# Mutations at the interface of a minibinder and a DUF3006 protein

## The starting design

The starting design was a 77-residue helical minibinder set against a DUF3006 domain-containing protein from Bacillota. Structures and effects on binding alike were computational predictions, not measurements.

Target sequence: MKKYIIDRFEDIYAICEQEDQSFLHILRSKLPECIKEGDCIIEKEDGTFSIDVNEKLEREHRIREKMNHLFE

Starting binder sequence: SRRERLQRAYEEIARRARRAVARDPRMQRIVEKFLVIIRSMLRRGQRQDAKTFLANPHDAVPERYKPAFARAARFLQ

Co-folded model of the target and the binder:
Amino acid sequence: MKKYIIDRFEDIYAICEQEDQSFLHILRSKLPECIKEGDCIIEKEDGTFSIDVNEKLEREHRIREKMNHLFE
Amino acid sequence: SRRERLQRAYEEIARRARRAVARDPRMQRIVEKFLVIIRSMLRRGQRQDAKTFLANPHDAVPERYKPAFARAARFLQ
């Protein structure tokens, strides 16, 4: 399974951040209709995409920890 | 270019944040550390992480500064 973060939309494409922090284009038609910027998505082995709520929560937690460290 | 837009967004965020805390030495130190993290995220193109970082001000941030965090996030739309 591959993981991505939706950075932005350009025309028919979603511009997606990969795990190595590089970017690629994925057709919006291949993504869930409710997709938004900031969503975390998983590409399954069969090439279908779904929203990964758990990965988004984990990423938000890591970022919140960075903020918390500023006040220690 | 996108890189240039993110750099201009960072510069605006930094200018406003430093201005907002100019009379608060503790917050000045915190803001400078905060800006290092934001700059790093934006130089790597991680706009969504930077937005999340800005959207989650620590509870210890005085209420008077919280609107500035919200305004800063708008530079990354």

Binder helices 2 and 3 lay against a helical stretch of the target, covering a largely hydrophobic surface formed by target I63, K66, M67, L70 and F71. The beginning of helix 3 reached a more polar region beside the target's strands. There, binder R47 formed salt bridges with target D7 and E37, and binder D49 formed one with target R59. Below, residues belong to the binder unless assigned to the target.

## Helix 2, the loop and helix 3

Trial 1 made F34→V/Q48→E. In helix 2, F34 had rested on target M67 and L70. In helix 3, Q48 had touched target I5, D7, E37 and G38 and hydrogen-bonded to the backbone of target D7. The predicted verdict was an equivalent binder, so the starting design remained the running best. V34 only grazed target L70, while E48 lost the hydrogen bond and sat against target G38 and the like-charged target E37. These poorer contacts did not explain the tolerance.

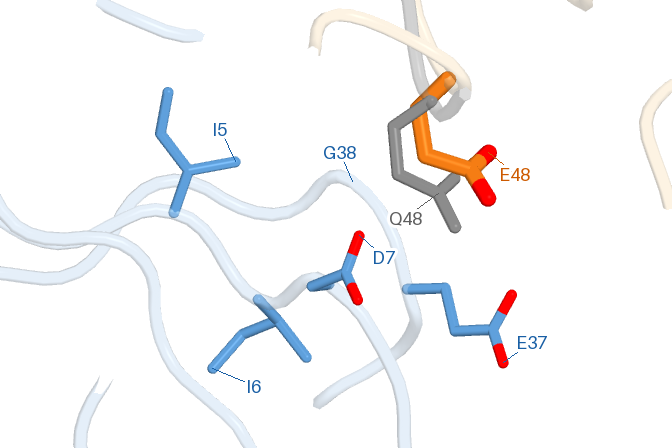
Q48→E is shown with target I5, D7, E37 and G38, with the old side chain gray, the new one orange and target residues blue. Each close-up shows one of several predicted models, with close polar atoms joined by dashes; some don't hold up in repeat predictions, and the text doesn't count them.

Trial 2 placed Q46→P in the loop before helix 3, where glutamine had only brushed target E17, Q21 and R59. The binder was predicted to be tighter than the running best, and the mutation was kept. P46 packed against target I5 and R59, the R47 backbone hydrogen-bonded to target E17, and K51 replaced R2 in a salt bridge with target D7. Proline restricts the backbone and may have held the loop in a shape suited to the strands.

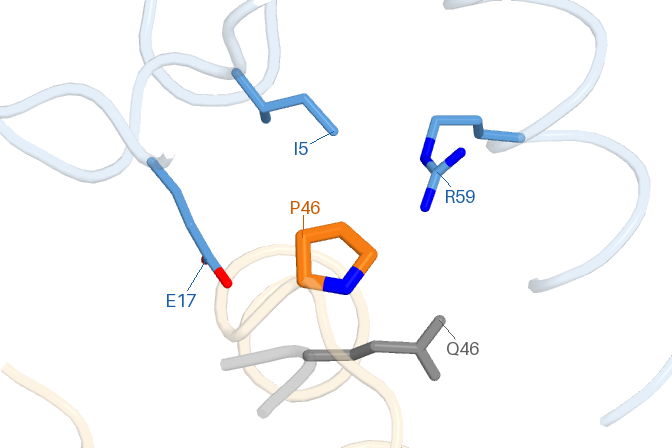
Q46→P is shown with target I5, E17 and R59, with the old binder superimposed on the new pose.

Trial 3 made D49→Y/T52→W in helix 3. Both original residues had touched target I63, and D49 had paired with target R59. With these mutations, the binder was expected to bind far less tightly, and they were dropped. The variant could not be placed reliably on the target. Loss of the salt bridge or crowding by two large rings could have been responsible.

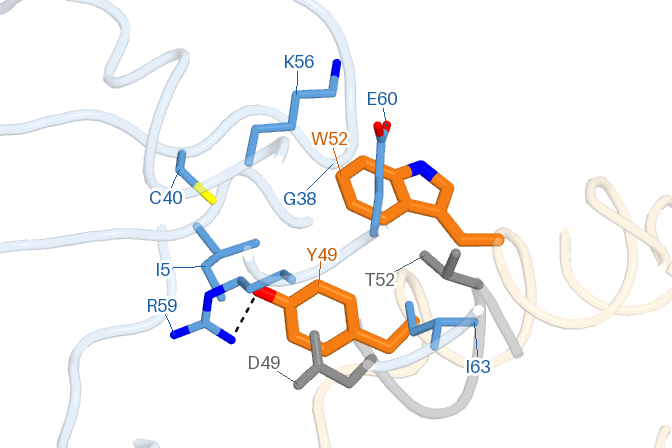
D49→Y/T52→W is shown with target residues including R59, E60 and I63.

Trial 4 made T52→R/P57→F, also in helix 3. T52 had contacted target I63, whereas P57 had scarcely reached target M67. Once both were made, predicted binding was far better, and this variant became the running best. R52 stayed on target I63, F57 spread across target M67, L70 and F71, and N56 and A60 met target M67 as H58 left it. Covering hydrophobic surface and removing a proline from a helix plausibly helped, although the two mutations were not tested separately.

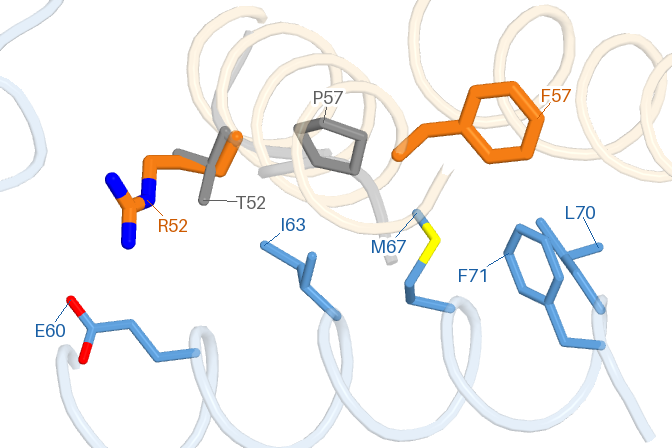
T52→R/P57→F is shown with target E60, I63, M67, L70 and F71.

Trial 5 made P46→L, replacing the loop residue that lay on target I5 and R59. The binder ended up with far worse predicted binding, and proline was retained. L46 touched target Q21 instead, and the backbones of R43 and R44 lost their hydrogen bonds to that residue. This suggested that the loop depended on proline's geometry, for which hydrophobicity was no substitute.

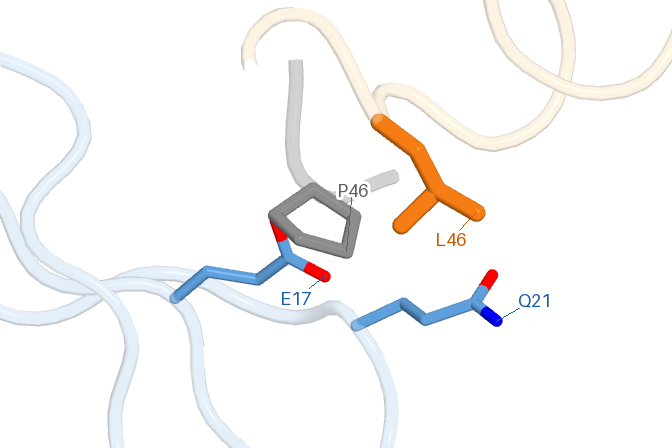
P46→L is shown with target E17 and Q21, with the old binder superimposed on the new pose.

## Along the target's helical face

Trial 6 made F34→N, where the phenylalanine ring had contacted target L70. Taken alone, this mutation was predicted to weaken binding, and it was not kept. N34 still reached target L70, but A60 lost contact with target M67. Since valine had been tolerated in an earlier double mutant, the polar amide was a likelier cause than the loss of size.

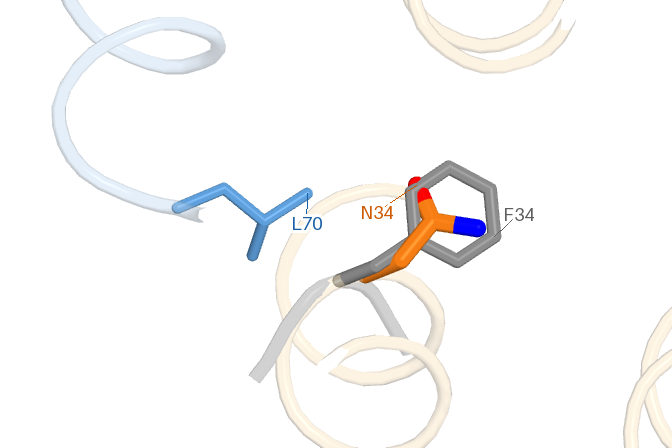
F34→N is shown beside target L70.

Trial 7 made N56→L/A60→R in helix 3. N56 had touched target M67, and A60 had touched target M67 and F71. The computed verdict was an improved binder, and both mutations were carried forward. L56 lay against target R64 and M67, while R60 kept alanine's contacts and added a hydrogen bond to target N68. R52 also gained a salt bridge with target E60, though it came near the positive target R64. Broader packing and new polar pairing may both have contributed.

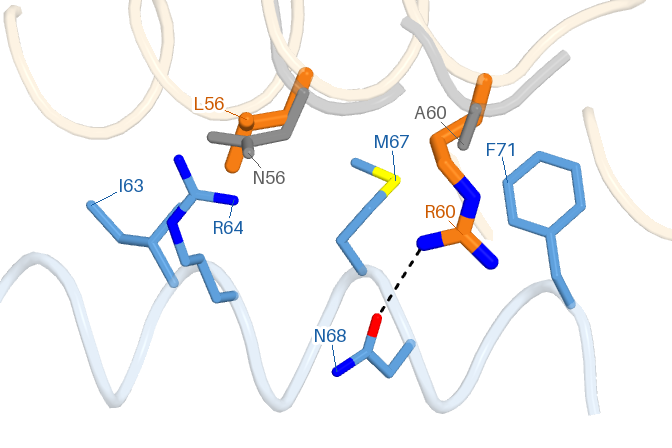
N56→L/A60→R is shown with target I63, R64, M67, N68 and F71.

Trial 8 made F57→I, removing the ring that spanned target M67, L70 and F71. Predicted binding was on par with the running best, which stayed unchanged. I57 held target M67 and F71, while I30 picked up target L70. An aliphatic side chain apparently covered enough of this patch.

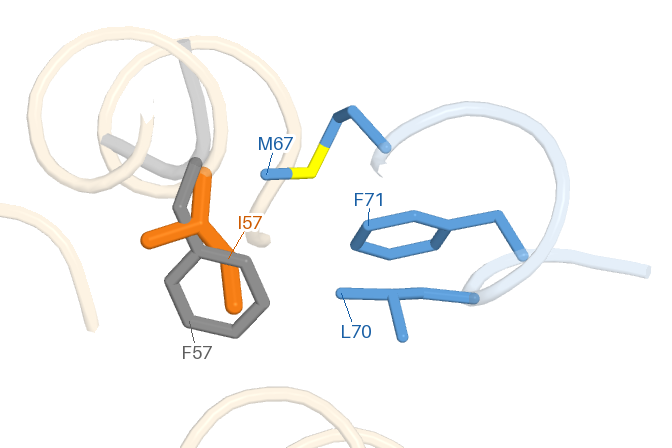
F57→I is shown with target M67, L70 and F71.

Trial 9 combined D49→W/F57→Y. D49 had paired with target R59 and touched target I63, and F57 had covered target M67, L70 and F71. With this pair, the binder was expected to bind much less tightly, and neither mutation was kept. W49 contacted target I5, R59 and I63 without a salt bridge, while Y57 kept phenylalanine's partners. The lost charge pair was a plausible cause, consistent with trial 3, but a cost from tyrosine's hydroxyl could not be excluded.

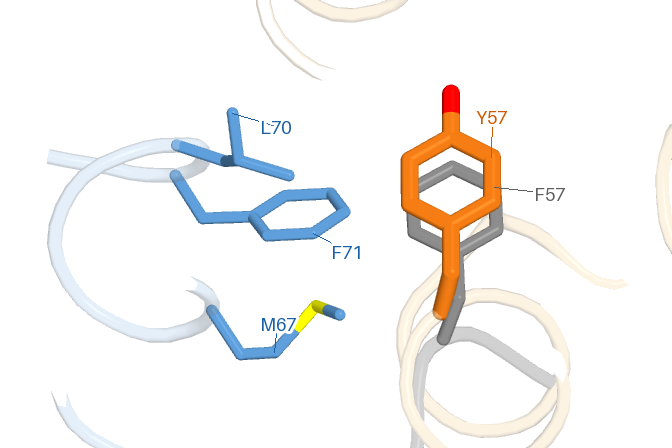
F57→Y is shown with target M67, L70 and F71.

Trial 10 made I37→V/R60→W. I37 had touched target L70, while R60 had lain on target M67 and F71 and hydrogen-bonded to target N68. With both changes made, predicted binding was comparable, and the running best stood. V37 shifted to target K66, and W60 preserved the packing but not the hydrogen bond. That bond therefore seemed dispensable, at least in this combination.

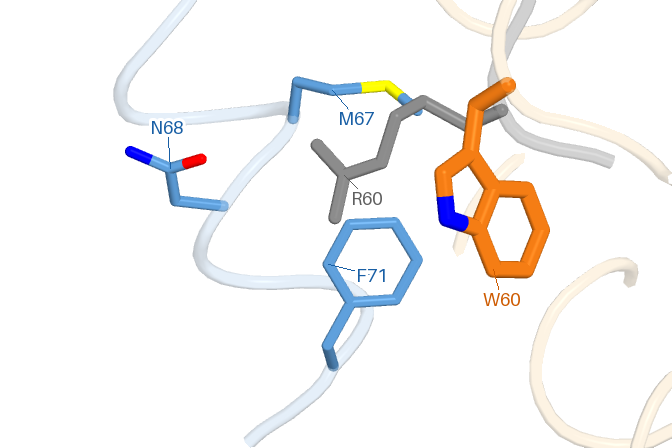
R60→W is shown with target M67, N68 and F71.

Trial 11 made K33→I in helix 2, where lysine had leaned on target L70. The binder ended up with about the same predicted binding, and the mutation was not adopted. I33 still touched target L70, which gained contact with I30 and lost it with I37 and F53. Position 33 probably offered the target mainly a hydrocarbon surface, which either side chain could supply.

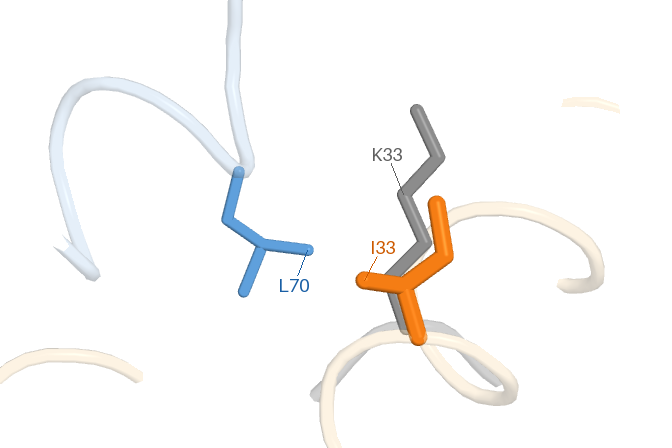
K33→I is shown beside target L70.

Trial 12 made F53→W, enlarging a helix 3 residue that contacted target I63, K66, M67 and L70. On its own, this variant was predicted to bind about as tightly as the running best, which was retained. W53 kept all these partners except target I63, which L56 took up, while F34, I37 and M41 lost their contacts. The larger ring may have offset the packing lost from helix 2.

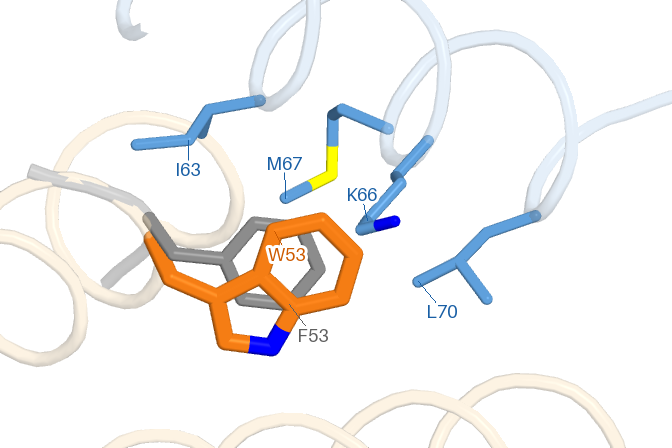
F53→W is shown with target I63, K66, M67 and L70.

Trial 13 made R26→I/F53→S. R26, in helix 2, had only skimmed target F71, whereas F53 had lain across target I63, K66, M67 and L70. The predicted verdict was an equivalent binder, and neither mutation was carried forward. I26 made no lasting contact, and S53 touched only target M67. However, M27, I30 and F34 gained contacts with target F71, L70 and M67, respectively, so helix 2 may have compensated for the missing ring.

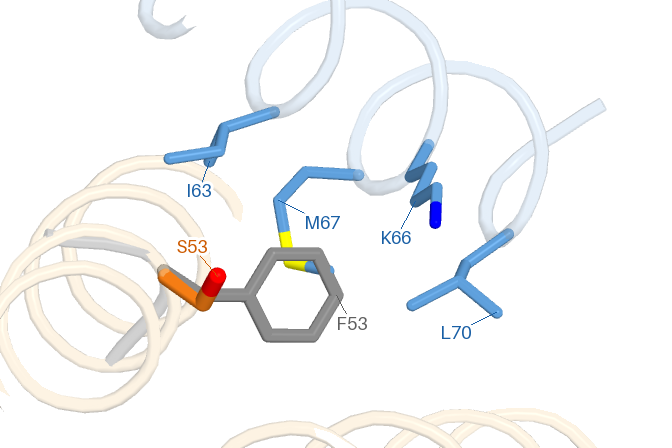
F53→S is shown with target I63, K66, M67 and L70.

## Helix 3 and its surroundings

Trial 14 made P46→Q/R52→T, restoring two starting residues. P46 had rested on target I5 and R59, and R52 had touched target I63 and paired with target E60. The binder was predicted to be far looser than the running best, and the reversions were discarded. Q46 hardly reached target E17 and R59, and T52 kept only target I63. Losing proline fitted the earlier results at position 46, although the missing salt bridge may have added to the cost.

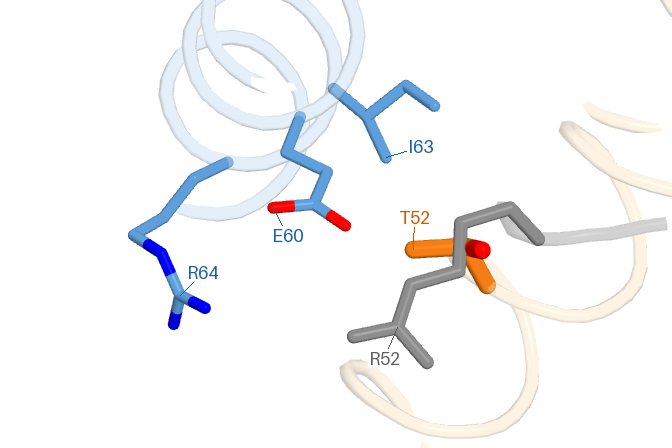
R52→T is shown with target E60, I63 and R64.

Trial 15 made R19→E/F57→L. R19, in helix 1, had no persistent contact with the target, while F57 had covered target M67, L70 and F71. With these mutations, the binder was expected to bind about as tightly, and the running best stood. E19 also stayed off the interface. L57 contacted target M67 and F71 while I30 met target L70, echoing the isoleucine variant and again suggesting that an aromatic ring was optional.

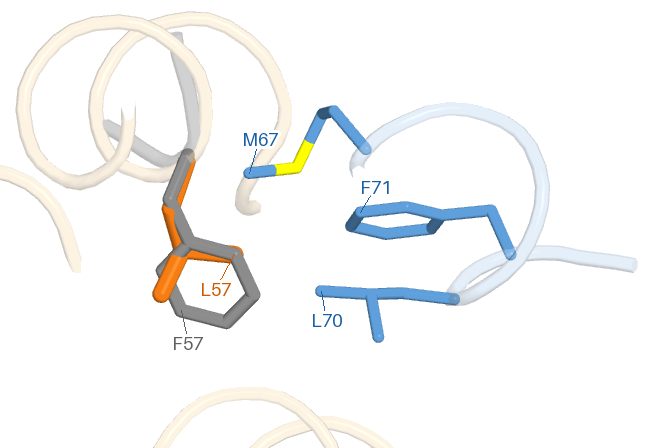
F57→L is shown with target M67, L70 and F71.

Trial 16 made R52→P/L56→R. R52 had engaged target E60 and I63, and L56 had lain against target R64 and M67. Once both were made, predicted binding was far poorer, and the pair was rejected. P52 touched target I63 without the salt bridge, and R56 kept target M67 but brought positive charge near target R64. K51 also lost its bonds to target D7. Helix distortion by proline, charge repulsion and lost salt bridges were all plausible causes.

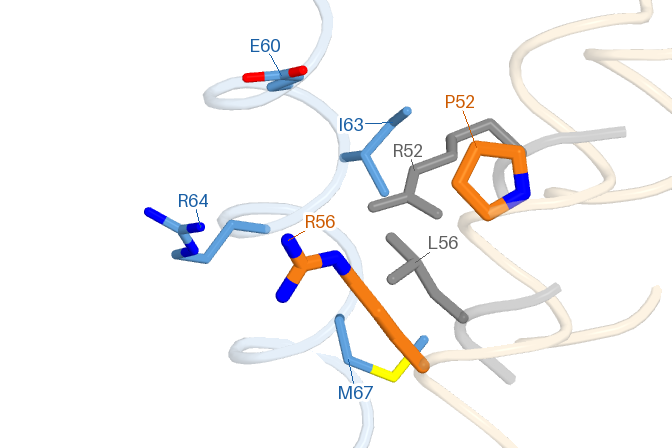
R52→P/L56→R is shown with target E60, I63, R64 and M67.

Trial 17 combined K33→R/F53→W. K33 had touched target L70, and F53 had contacted target I63, K66, M67 and L70. In the prediction, the binder ended up binding about as well as before, so neither mutation was kept. W53 behaved as in trial 12, while R33 added hydrogen bonds to the backbone of target H69 and L70. These brought no evident gain, perhaps because water competes well for such bonds near the end of a chain.

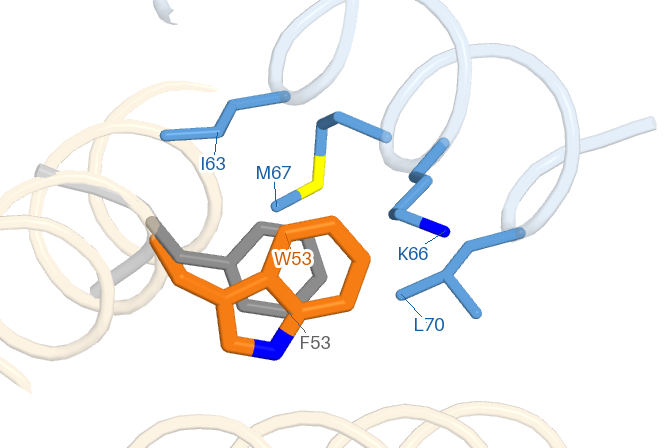
F53→W is shown in this double mutant with target I63, K66, M67 and L70.

Trial 18 made Q48→R, where glutamine had nestled against target I5 and G38. Taken alone, this mutation was predicted to weaken binding greatly, and it was dropped. R48 contacted target I5 and E37, and its backbone hydrogen-bonded to target E17, but the hydrogen bonds from K51 to target D7 and from R44 to target Q21 disappeared. Glutamate, similar in size to glutamine, had been tolerated in trial 1, so the long, positive arginine may have disturbed a close fit despite the acidic surroundings.

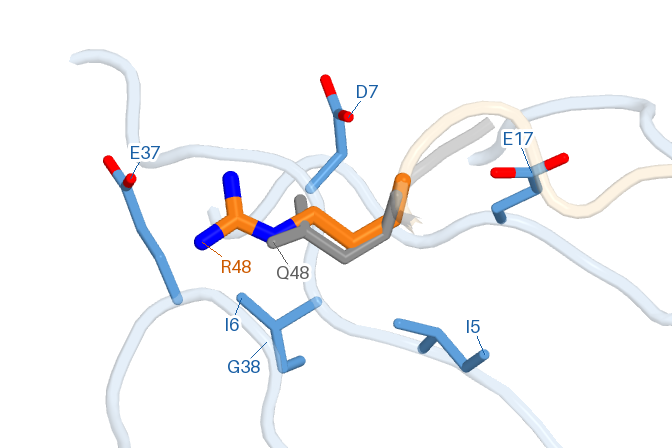
Q48→R is shown with target I5, D7, E17, E37 and G38.

Trial 19 made R52→K/F57→D. R52 had paired with target E60 and touched target I63, and F57 had rested on target M67, L70 and F71. The computed verdict was a severely impaired binder, and the running best was retained. No dependable bound arrangement emerged from which to read contacts. Placing a carboxylate against hydrophobic surface seemed a likelier cause than the charge-preserving lysine, although neither mutation was isolated.

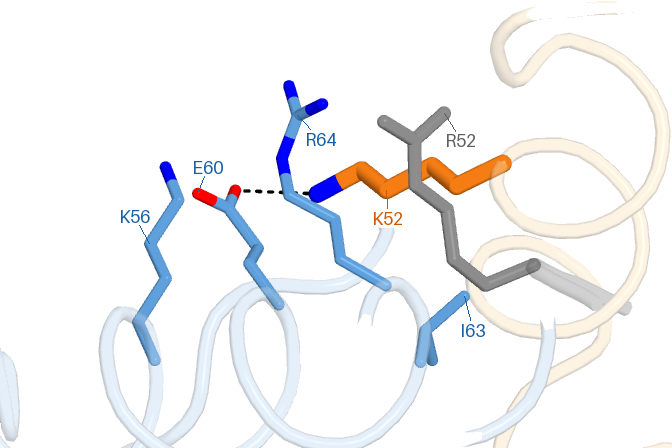
R52→K is shown with target K56, E60, I63 and R64.

## The complete interface

The best design overall came from trial 7 and carried Q46→P/T52→R/N56→L/P57→F/A60→R. It was predicted to bind far better than the starting design, and its interface was modelled with confidence.

Final binder sequence: SRRERLQRAYEEIARRARRAVARDPRMQRIVEKFLVIIRSMLRRGPRQDAKRFLALFHDRVPERYKPAFARAARFLQ

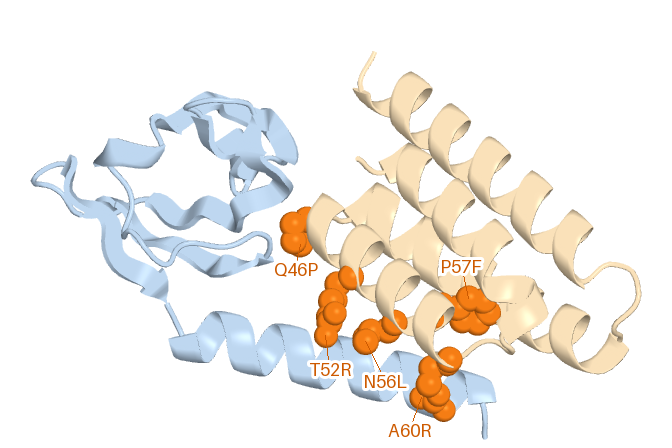
The final complex is shown with the target pale blue, the binder pale orange and the side chains that differ from the start as orange spheres.

Near the target's strands, the predictions favored proline at binder position 46, seated on target I5 and R59, and a glutamine-sized residue at 48. The best design surrounded these with complementary charges: R47 and K51 against target D7, D49 against target R59, and R52 against target E60. Support for D49 and R52 came only from paired mutations, and positions 47 and 51 were never varied.

On target M67, L70 and F71, the predictions favored hydrophobic cover. Phenylalanine, isoleucine and leucine served similarly at binder position 57, and a nonpolar residue suited 34. Leucine at 56 and arginine at 60 helped as a pair. Positions 33, 37, 53 and 60 tolerated the later replacements, but extra bulk or hydrogen bonds there brought no further predicted gain.

The changes to avoid, according to the predictions, were replacing the loop proline, putting arginine at 48 and putting asparagine at 34. Also disfavored, though tested only in pairs, were large aromatics at 49 or 52, proline at 52, positive charge at 56 beside target R64, and a hydroxyl or carboxylate at 57 facing the hydrophobic patch.